Interviewer: The target is a DUF4252 domain-containing protein from an unclassified Polaribacter.

Its sequence is: MKKAFLVFVVLFLSSSIHSQHSGIGDDHFKQVEREIKIDIDETIFPKVNTNTYMSGKPKSLFLSALVENSYMNGKSKMLKFFYDKKFDKKEEKMIASKKVFSIEGTINKDGIDFVNKNYCIQYNEKSTIMITTLLEVEADAEYKGMLEKIVQSVVEKN

The starting minibinder is: MRRRDDDERRRRRSDLAMFFFFLLTLLIQLSLFGDEDDEEEEKEEIIQRASDEFFDGDGDFINDPEVRFLIRRLINLFRKIKRFFRN

Here is the predicted structure of the unmutated complex.
């Protein structure tokens, strides 16, 4: 996660710097670590870290990050990263005047099948919101609908 | 500051930030519910695959000690996520 890199850089700079010549990088770190506005029921999907929500029943994950990278570059990297046949459901659409690209596939880990859906959401000319979700294939259909509404809330509120 | 130097530094951070997000995503996809110790060789393969795909096969920079330190911190975050799902 680029947050680990950015968190490390911010922590290192904060502990090393007490002078007035602090670098310009603070604004980039604050932007990337920014809480992403979201409508999510935390009694169903508990927050476990910044922009990270997980449940054990159903086994599910919602992870997001604001990344200072253009929509077109982010989409391009997603296409390269998820070229595997099992990620064959691709969609691009407009939601609330923003471009949203997603790639969906099914993964299996230790005998459990998951729907994995990955999103690249235009935030502005230079930044995107990246989202990944996991949900057990066997989960009740209402949970898939909840995750979709949560993603839509991110697009609408940011 | 010179505009060219700023652009290169910004691009480098942008690429690394995106790389770490994809690496975490891939670790979650492939390793979320397995035994942590049995997955060590698998994690290295995941790291190499993510680097190859993200940097078009020019991923030697992931062997830089500073980058490796950050990857290790990312793996520690992943372990917290994985531990949550095992409980």
């Amino acid at each position: 996660m680029k947050k680990a890199f950015l968190v490390f850089v911010v922590l290192f700079l904060s502990s090393s710097i007490h002078s007035q010549h602090s670098g310009i990088g603070d604004d980039h770190f604050k932007q990337v670590e920014r809480e992403i506005k979201i409508d999510i029921d935390e009694t169903i999907f508990p927050k476990v870290n910044t922009n990270t929500y997980m449940s054990g029943k159903p086994k599910s994950l919602f992870l997001s990050a604001l990344v200072e990278n253009s929509y077109m570059n982010g989409k391009s990297k997603m296409l390269k990263f998820f070229y595997d046949k099992k990620f064959d459901k691709k969609e691009e659409k407009m939601i609330a005047s923003k471009k949203v690209f997603s790639i969906e596939g099914t993964i299996n880990k230790d005998g459990i099948d998951f729907v994995n859906k990955n999103y690249c959401i235009q935030y502005n000319e230079k930044s995107t919101i990246m989202i990944t979700t996991l949900l057990e294939v066997e989960a009740d259909a209402e949970y898939k609908g909840m995750l979709e509404k949560i993603v839509q809330s991110v697009v609408e509120k940011n | 500051m010179r505009r060219r130097d700023d652009d290169e530094r910004r691009r480098r951070r942008s690429d690394l930030a995106m790389f770490f997000f994809f690496l975490l995503t891939l670790l979650i996809q492939l390793s979320l519910f397995g035994d942590e110790d049995d997955e060590e060789e698998e994690k290295e393969e995941i790291i190499q695959r993510a680097s190859d795909e993200f940097f078009d096969g020019d991923g030697d920079f992931i062997n830089d000690p500073e980058v490796r330190f950050l990857i290790r911190r990312l793996i520690n975050l992943f372990r917290k996520i994985k531990r949550f799902f095992r409980n």

Designer: All structures and binding effects here are computed predictions, not measurements.

Interviewer: What does the binder change F33E do?

Designer: Phe33, on helix 1, rests against target Lys59, Lys109 and Phe114. Replacing it brings a large predicted gain, and this mutant becomes the parent sequence. Glu33 only grazes Lys109, but the binder shifts, and its Asp15 gains a hydrogen bond to target Asn73. An acid may suit the nearby lysines better than a ring.

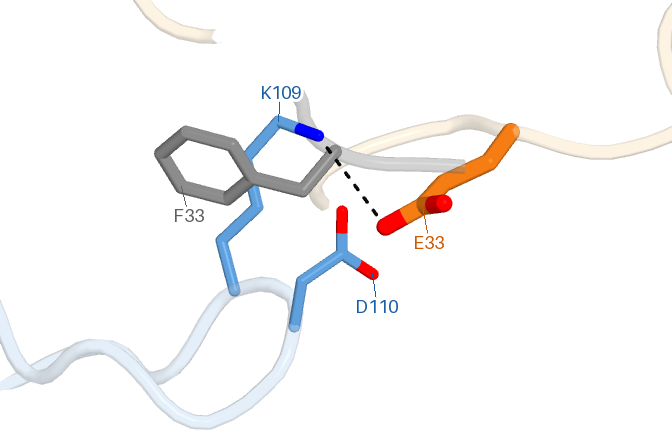
F33E near target Lys109 and Asp110, with the old binder overlaid on the new pose, the old side chain gray, the new orange and target residues blue. These views use one predicted model apiece and draw its polar contacts as dashes; a bond that most other predictions lack is treated as absent in the text.

Interviewer: What about F21N/F22L?

Designer: Both are on helix 1. Phe21 covers target strand residues including Leu63, Ala65 and Met130, while Phe22 meets target helix residues including Met78, Phe81 and Phe82. The predicted loss is large, with no reliable placement of the binder. Smaller side chains probably leave this hydrophobic surface poorly filled.

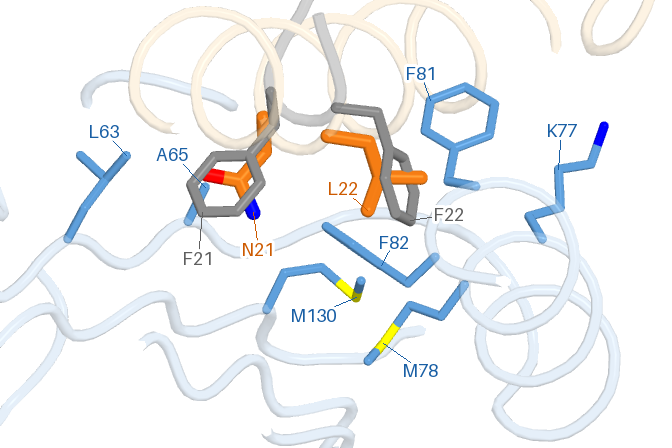
F21N/F22L amid target Leu63, Ala65, Met78, Phe81, Phe82 and Met130.

Interviewer: How does E66L fare?

Designer: Glu66, on helix 4, has no lasting target contact, yet the change gives a predicted loss. Leu66 brushes target Ser19, and binder Ala17 leaves target Val67. The leucine seems to find little to bury against.

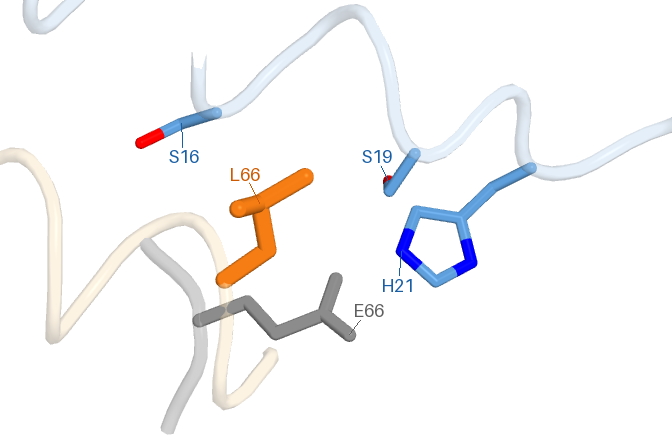
E66L near target Ser16, Ser19 and His21.

Interviewer: And I28F?

Designer: Ile28, on helix 1, lightly touches target Leu61 and Leu134. A large predicted loss follows, and no dependable pose emerges. There may be too little room for a rigid ring.

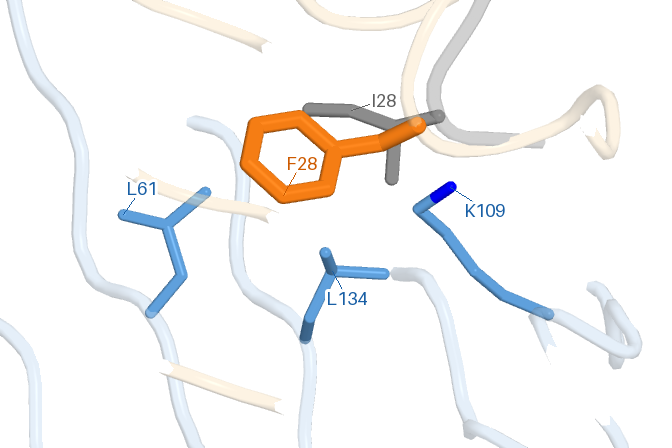
I28F beside target Leu61, Lys109 and Leu134.

Interviewer: What happens with I81L/F84I?

Designer: On helix 4, both residues meet target Met54, and Phe84 also covers Ser55 and Gly56. This mutant shows a predicted loss. Leu81 keeps Met54, but Ile84 has no stable partner and the binder shifts. Losing the contact at 84 may matter, though the two effects cannot be separated.

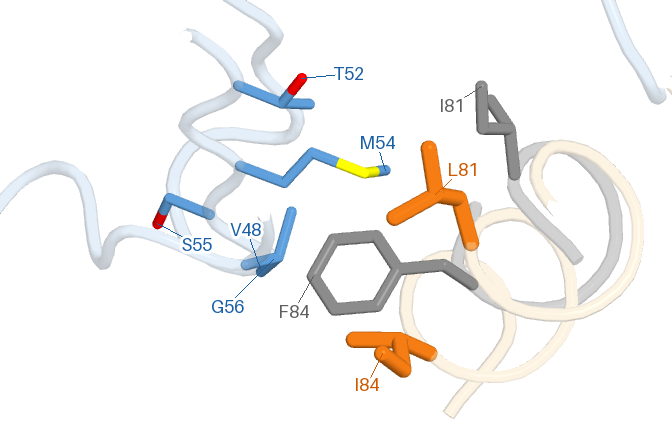
I81L/F84I with target Val48, Thr52, Met54, Ser55 and Gly56.

Interviewer: What of F22N/E53K/R73I/F85H?

Designer: Phe22 sits among target Met78, Phe81 and Phe82, and Glu53, on helix 2, meets target Lys80 and Phe81. On helix 4, Arg73 lacks a steady partner, while Phe85 contacts target Lys59 through Leu61 and Leu134. Together the changes cause a large predicted loss. Asn22 retains only the two phenylalanines and His85 disengages, so reduced hydrophobic burial is a plausible cause.

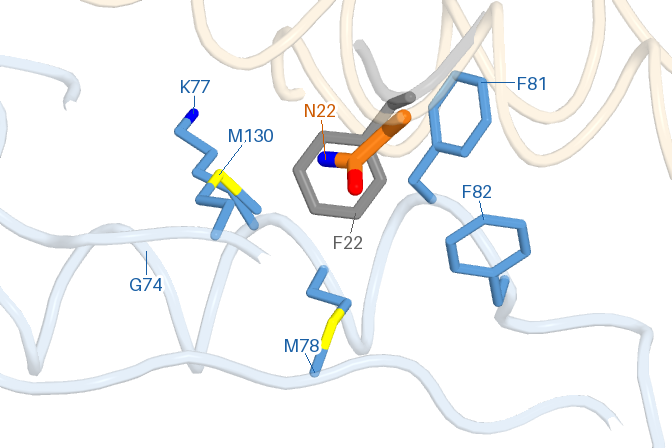
F22N among target Lys77, Met78, Phe81, Phe82 and Met130.

Interviewer: How about E53T/K82S?

Designer: Glu53 has a backbone hydrogen bond to target Lys80 and leans on Phe81; binder Lys82, on helix 4, has no regular contact. The outcome is a large predicted loss, with the pose uncertain. Threonine, branched close to the backbone, might weaken helix 2, but neither change appears alone.

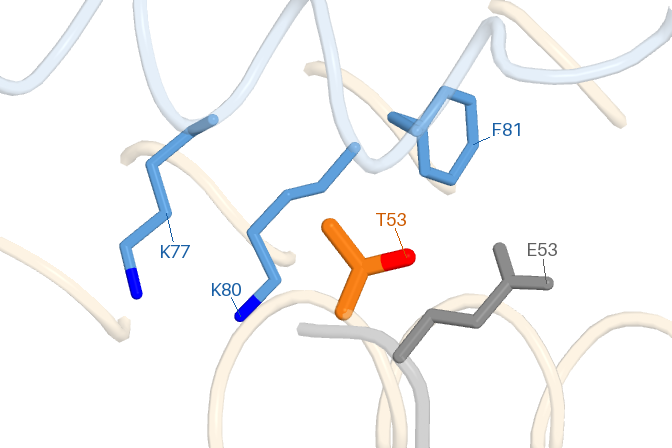
E53T near target Lys77, Lys80 and Phe81.

Interviewer: What does L77I do?

Designer: Leu77, on helix 4, makes no consistent target contact. Predicted binding is essentially unchanged, so the parent sequence stays. Ile77 reaches target Phe12 in a shifted pose, while binder Ala17 loses target Val67, perhaps an even trade.

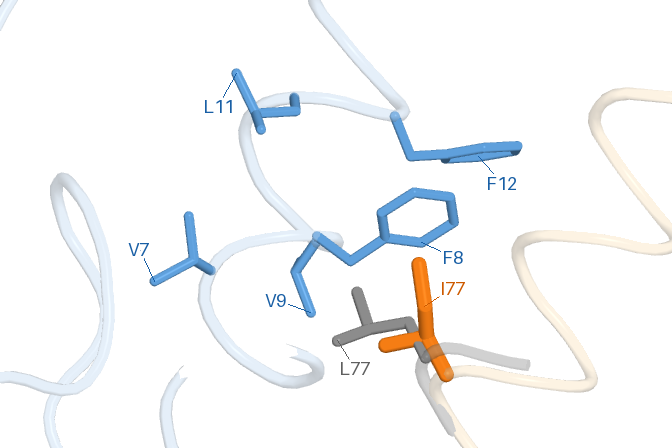
L77I near target Phe8, Leu11 and Phe12.

Interviewer: And A17L/F21D/S31D/I81V?

Designer: Ala17 touches target Val67, Phe21 covers the strands, Ser31 skims target Lys109, and Ile81 meets target Met54. The mutant suffers a large predicted loss and cannot be placed reliably. Burying an aspartate at 21 is likely costly, although the other changes may contribute.

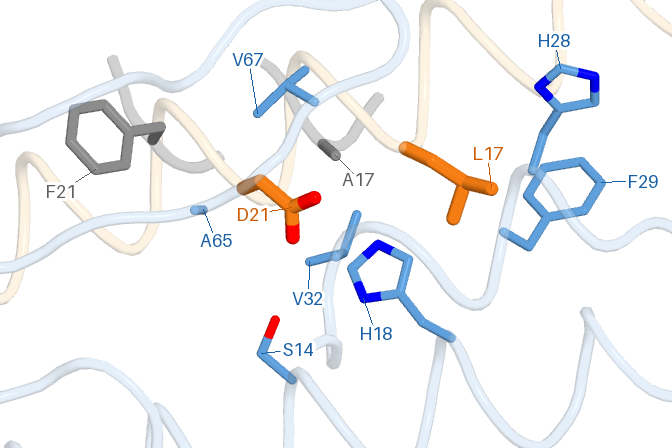
A17L/F21D with target His28, Phe29, Val32, Ala65 and Val67.

Interviewer: Where does L24W lead?

Designer: Leu24, on helix 1, lies against target Leu63. Tryptophan produces a large predicted loss, leaving no trustworthy pose. As at 28, the space probably cannot take a bulky aromatic.

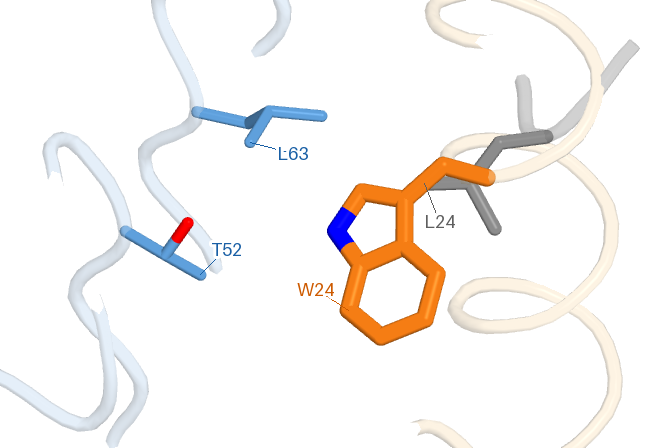
L24W beside target Thr52 and Leu63.

Interviewer: What about L26I/S31F?

Designer: On helix 1, Leu26 contacts target Phe81 and Ser31 just reaches target Lys109. The pair yields a predicted gain and joins the parent sequence. Ile26 keeps Phe81, while Phe31 has no steady partner. The binder shifts, settling its Glu33 against target Lys109 and its Phe85 against target Met54 and Phe114, so the benefit may be indirect.

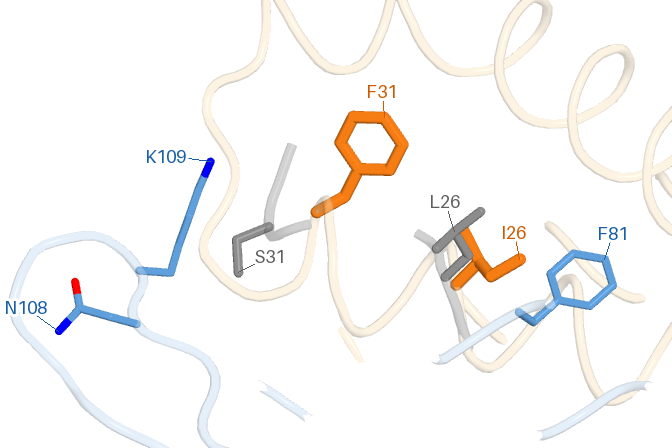
L26I/S31F near target Phe81, Asn108 and Lys109.

Interviewer: How does D15E/A17G/E45Y/P65N compare?

Designer: Asp15 hydrogen-bonds to target Asn69 and Asn73, and Ala17 touches target Val67; binder Glu45 and Pro65 have no lasting contacts. There is a large predicted loss, without a credible pose. Glycine may loosen helix 1, and the longer acid may misplace the hydrogen bonds.

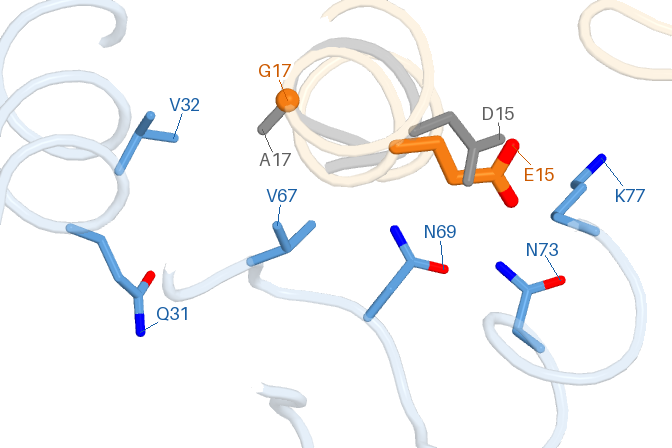
D15E/A17G with target Val67, Asn69, Asn73 and Lys77.

Interviewer: And F54D/R73M?

Designer: Phe54, on helix 2, lies against target Lys77 and Phe81, while Arg73 has no firm partner. The changes bring a large predicted loss, and placement is uncertain. Aspartate presumably cannot replace the ring's packing, though its effect is not isolated.

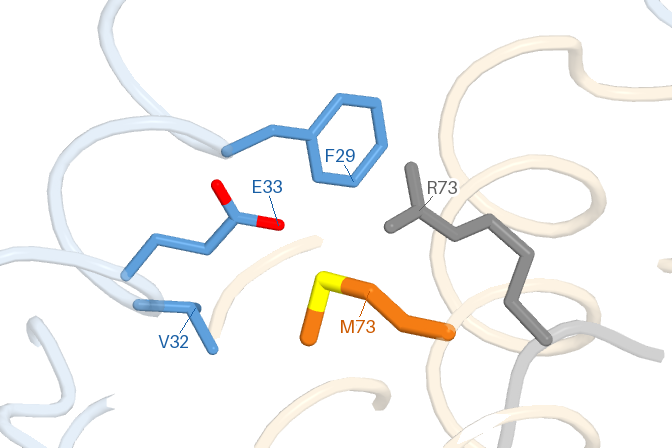
R73M near target Phe29, Val32 and Glu33.

Interviewer: What comes of L24K/E33Q/E66D/R72K?

Designer: Leu24 meets target Leu63, and Glu33 meets target Lys109, Ile112 and Phe114. Glu66 grazes target Ile17 and Ile24; binder Arg72 has no stable contact. The predicted loss is large, and no convincing pose forms. A charge against Leu63 and the removal of the acid beside Lys109 are both possible causes.

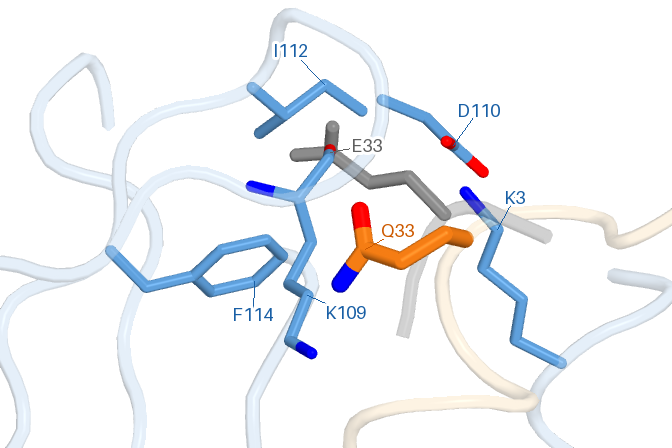
E33Q beside target Lys109, Asp110, Ile112 and Phe114.

Interviewer: What happens with R2T/F69R/R73Q/F84E?

Designer: Of these, only Phe84 steadily touches the target, at Met54 and Ser55. This mutant gives a predicted gain and becomes the parent sequence. In a shifted pose, Gln73 meets target Phe29, Glu84 meets target Val48, and binder Asp15 forms a salt bridge with target Lys77. Thr2 and Arg69 stay unengaged. The new seating may explain the gain, and no single change earns the credit, but position 84 evidently can do without a ring.

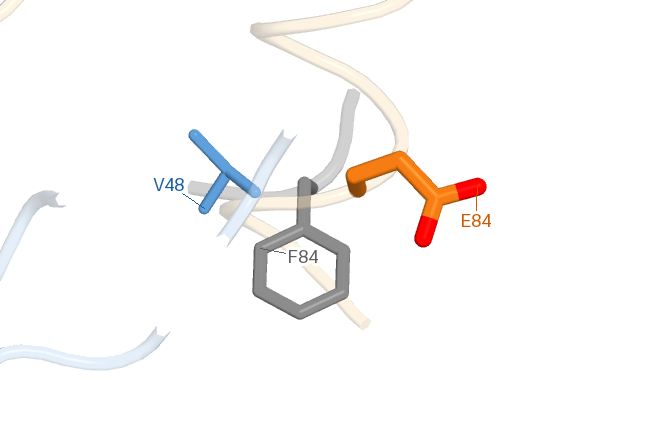
F84E beside target Val48, with the old binder overlaid on the new pose.

Interviewer: How about T25L/F78W?

Designer: Thr25, on helix 1, rests on target Thr132; Phe78, on helix 4, has no persistent contact. A large predicted loss results. Leu25 touches target Phe81 as well as Thr132 and Trp78 finds no partner, but the binder adopts a different pose. Extra bulk at either site may disturb the fit.

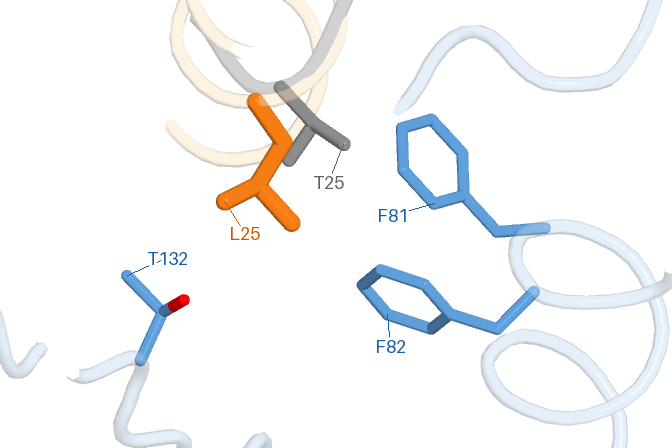
T25L near target Phe81, Phe82 and Thr132, with the old binder overlaid on the new pose.

Interviewer: What does L16D/F21I/R69Y/R72Q give?

Designer: Leu16 brushes target His28, Phe21 spans the strands around target Ala65 and Met130, and neither arginine is steadily engaged. It gives a large predicted loss, with the pose unresolved. Isoleucine, though hydrophobic, may not cover what the ring does, but the other changes cloud that reading.

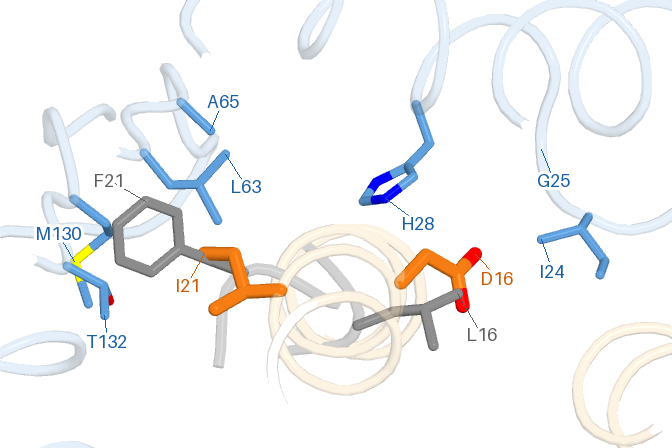
L16D/F21I with target His28, Leu63, Ala65, Met130 and Thr132.

Interviewer: And T25L/F85L?

Designer: Thr25 sits on target Thr132, and Phe85 now covers target Val48, Met54, Ser55 and Gly56. The prediction is a large loss, with no reliable placement. Both mutants carrying Leu25 fare poorly, which suggests crowding there, though losing the ring at 85 could also matter.

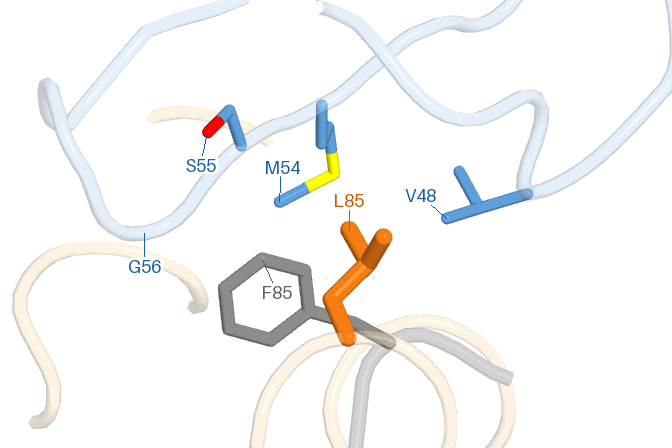
F85L near target Val48, Met54, Ser55 and Gly56, with the mutant overlaid on the parent's pose.

Interviewer: Which design is best overall?

Designer: The one carrying R2T/L26I/S31F/F33E/F69R/R73Q/F84E, with a large predicted gain over the start and a confidently modelled interface.

Its sequence is: MTRRDDDERRRRRSDLAMFFFFLLTILIQLFLEGDEDDEEEEKEEIIQRASDEFFDGDGDFINDPEVRRLIRQLINLFRKIKREFRN

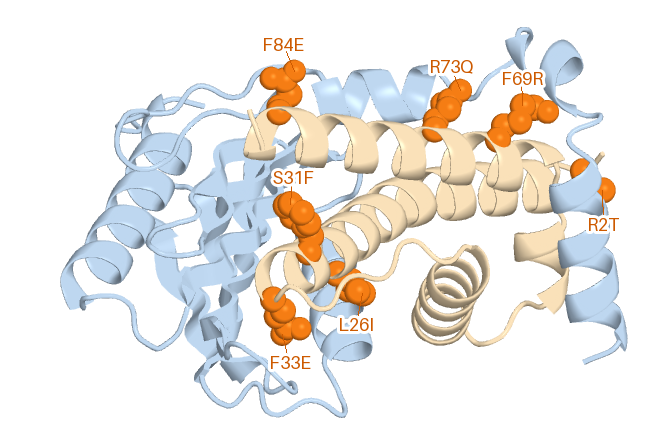
The final complex, with the target pale blue, the binder pale orange and side chains that differ from the start as orange spheres.

Interviewer: What does this target want from a binder?

Designer: The predictions favor a closely fitted hydrophobic face on helix 1, with Phe21 on the target's strands and Phe22 against target Met78, Phe81 and Phe82. Around them, they favor modest side chains: Leu24, Thr25, Ile26 and Ile28. Binder Phe54 extends the packing over target Lys77 and Phe81, and binder Phe85 covers the patch around target Met54.

At the edges, they favor acids facing lysines: binder Asp15, Glu33 and Asp56 near target Lys77, Lys109 and Lys80, respectively. Of these, only Glu33 is supported by a single change.

They argue most directly against bulky aromatics at 24 and 28, and against leucine at 66. Mutants with several changes also suggest keeping the rings at 21, 22, 54 and 85, avoiding leucine at 25, and keeping charge out of the hydrophobic centre.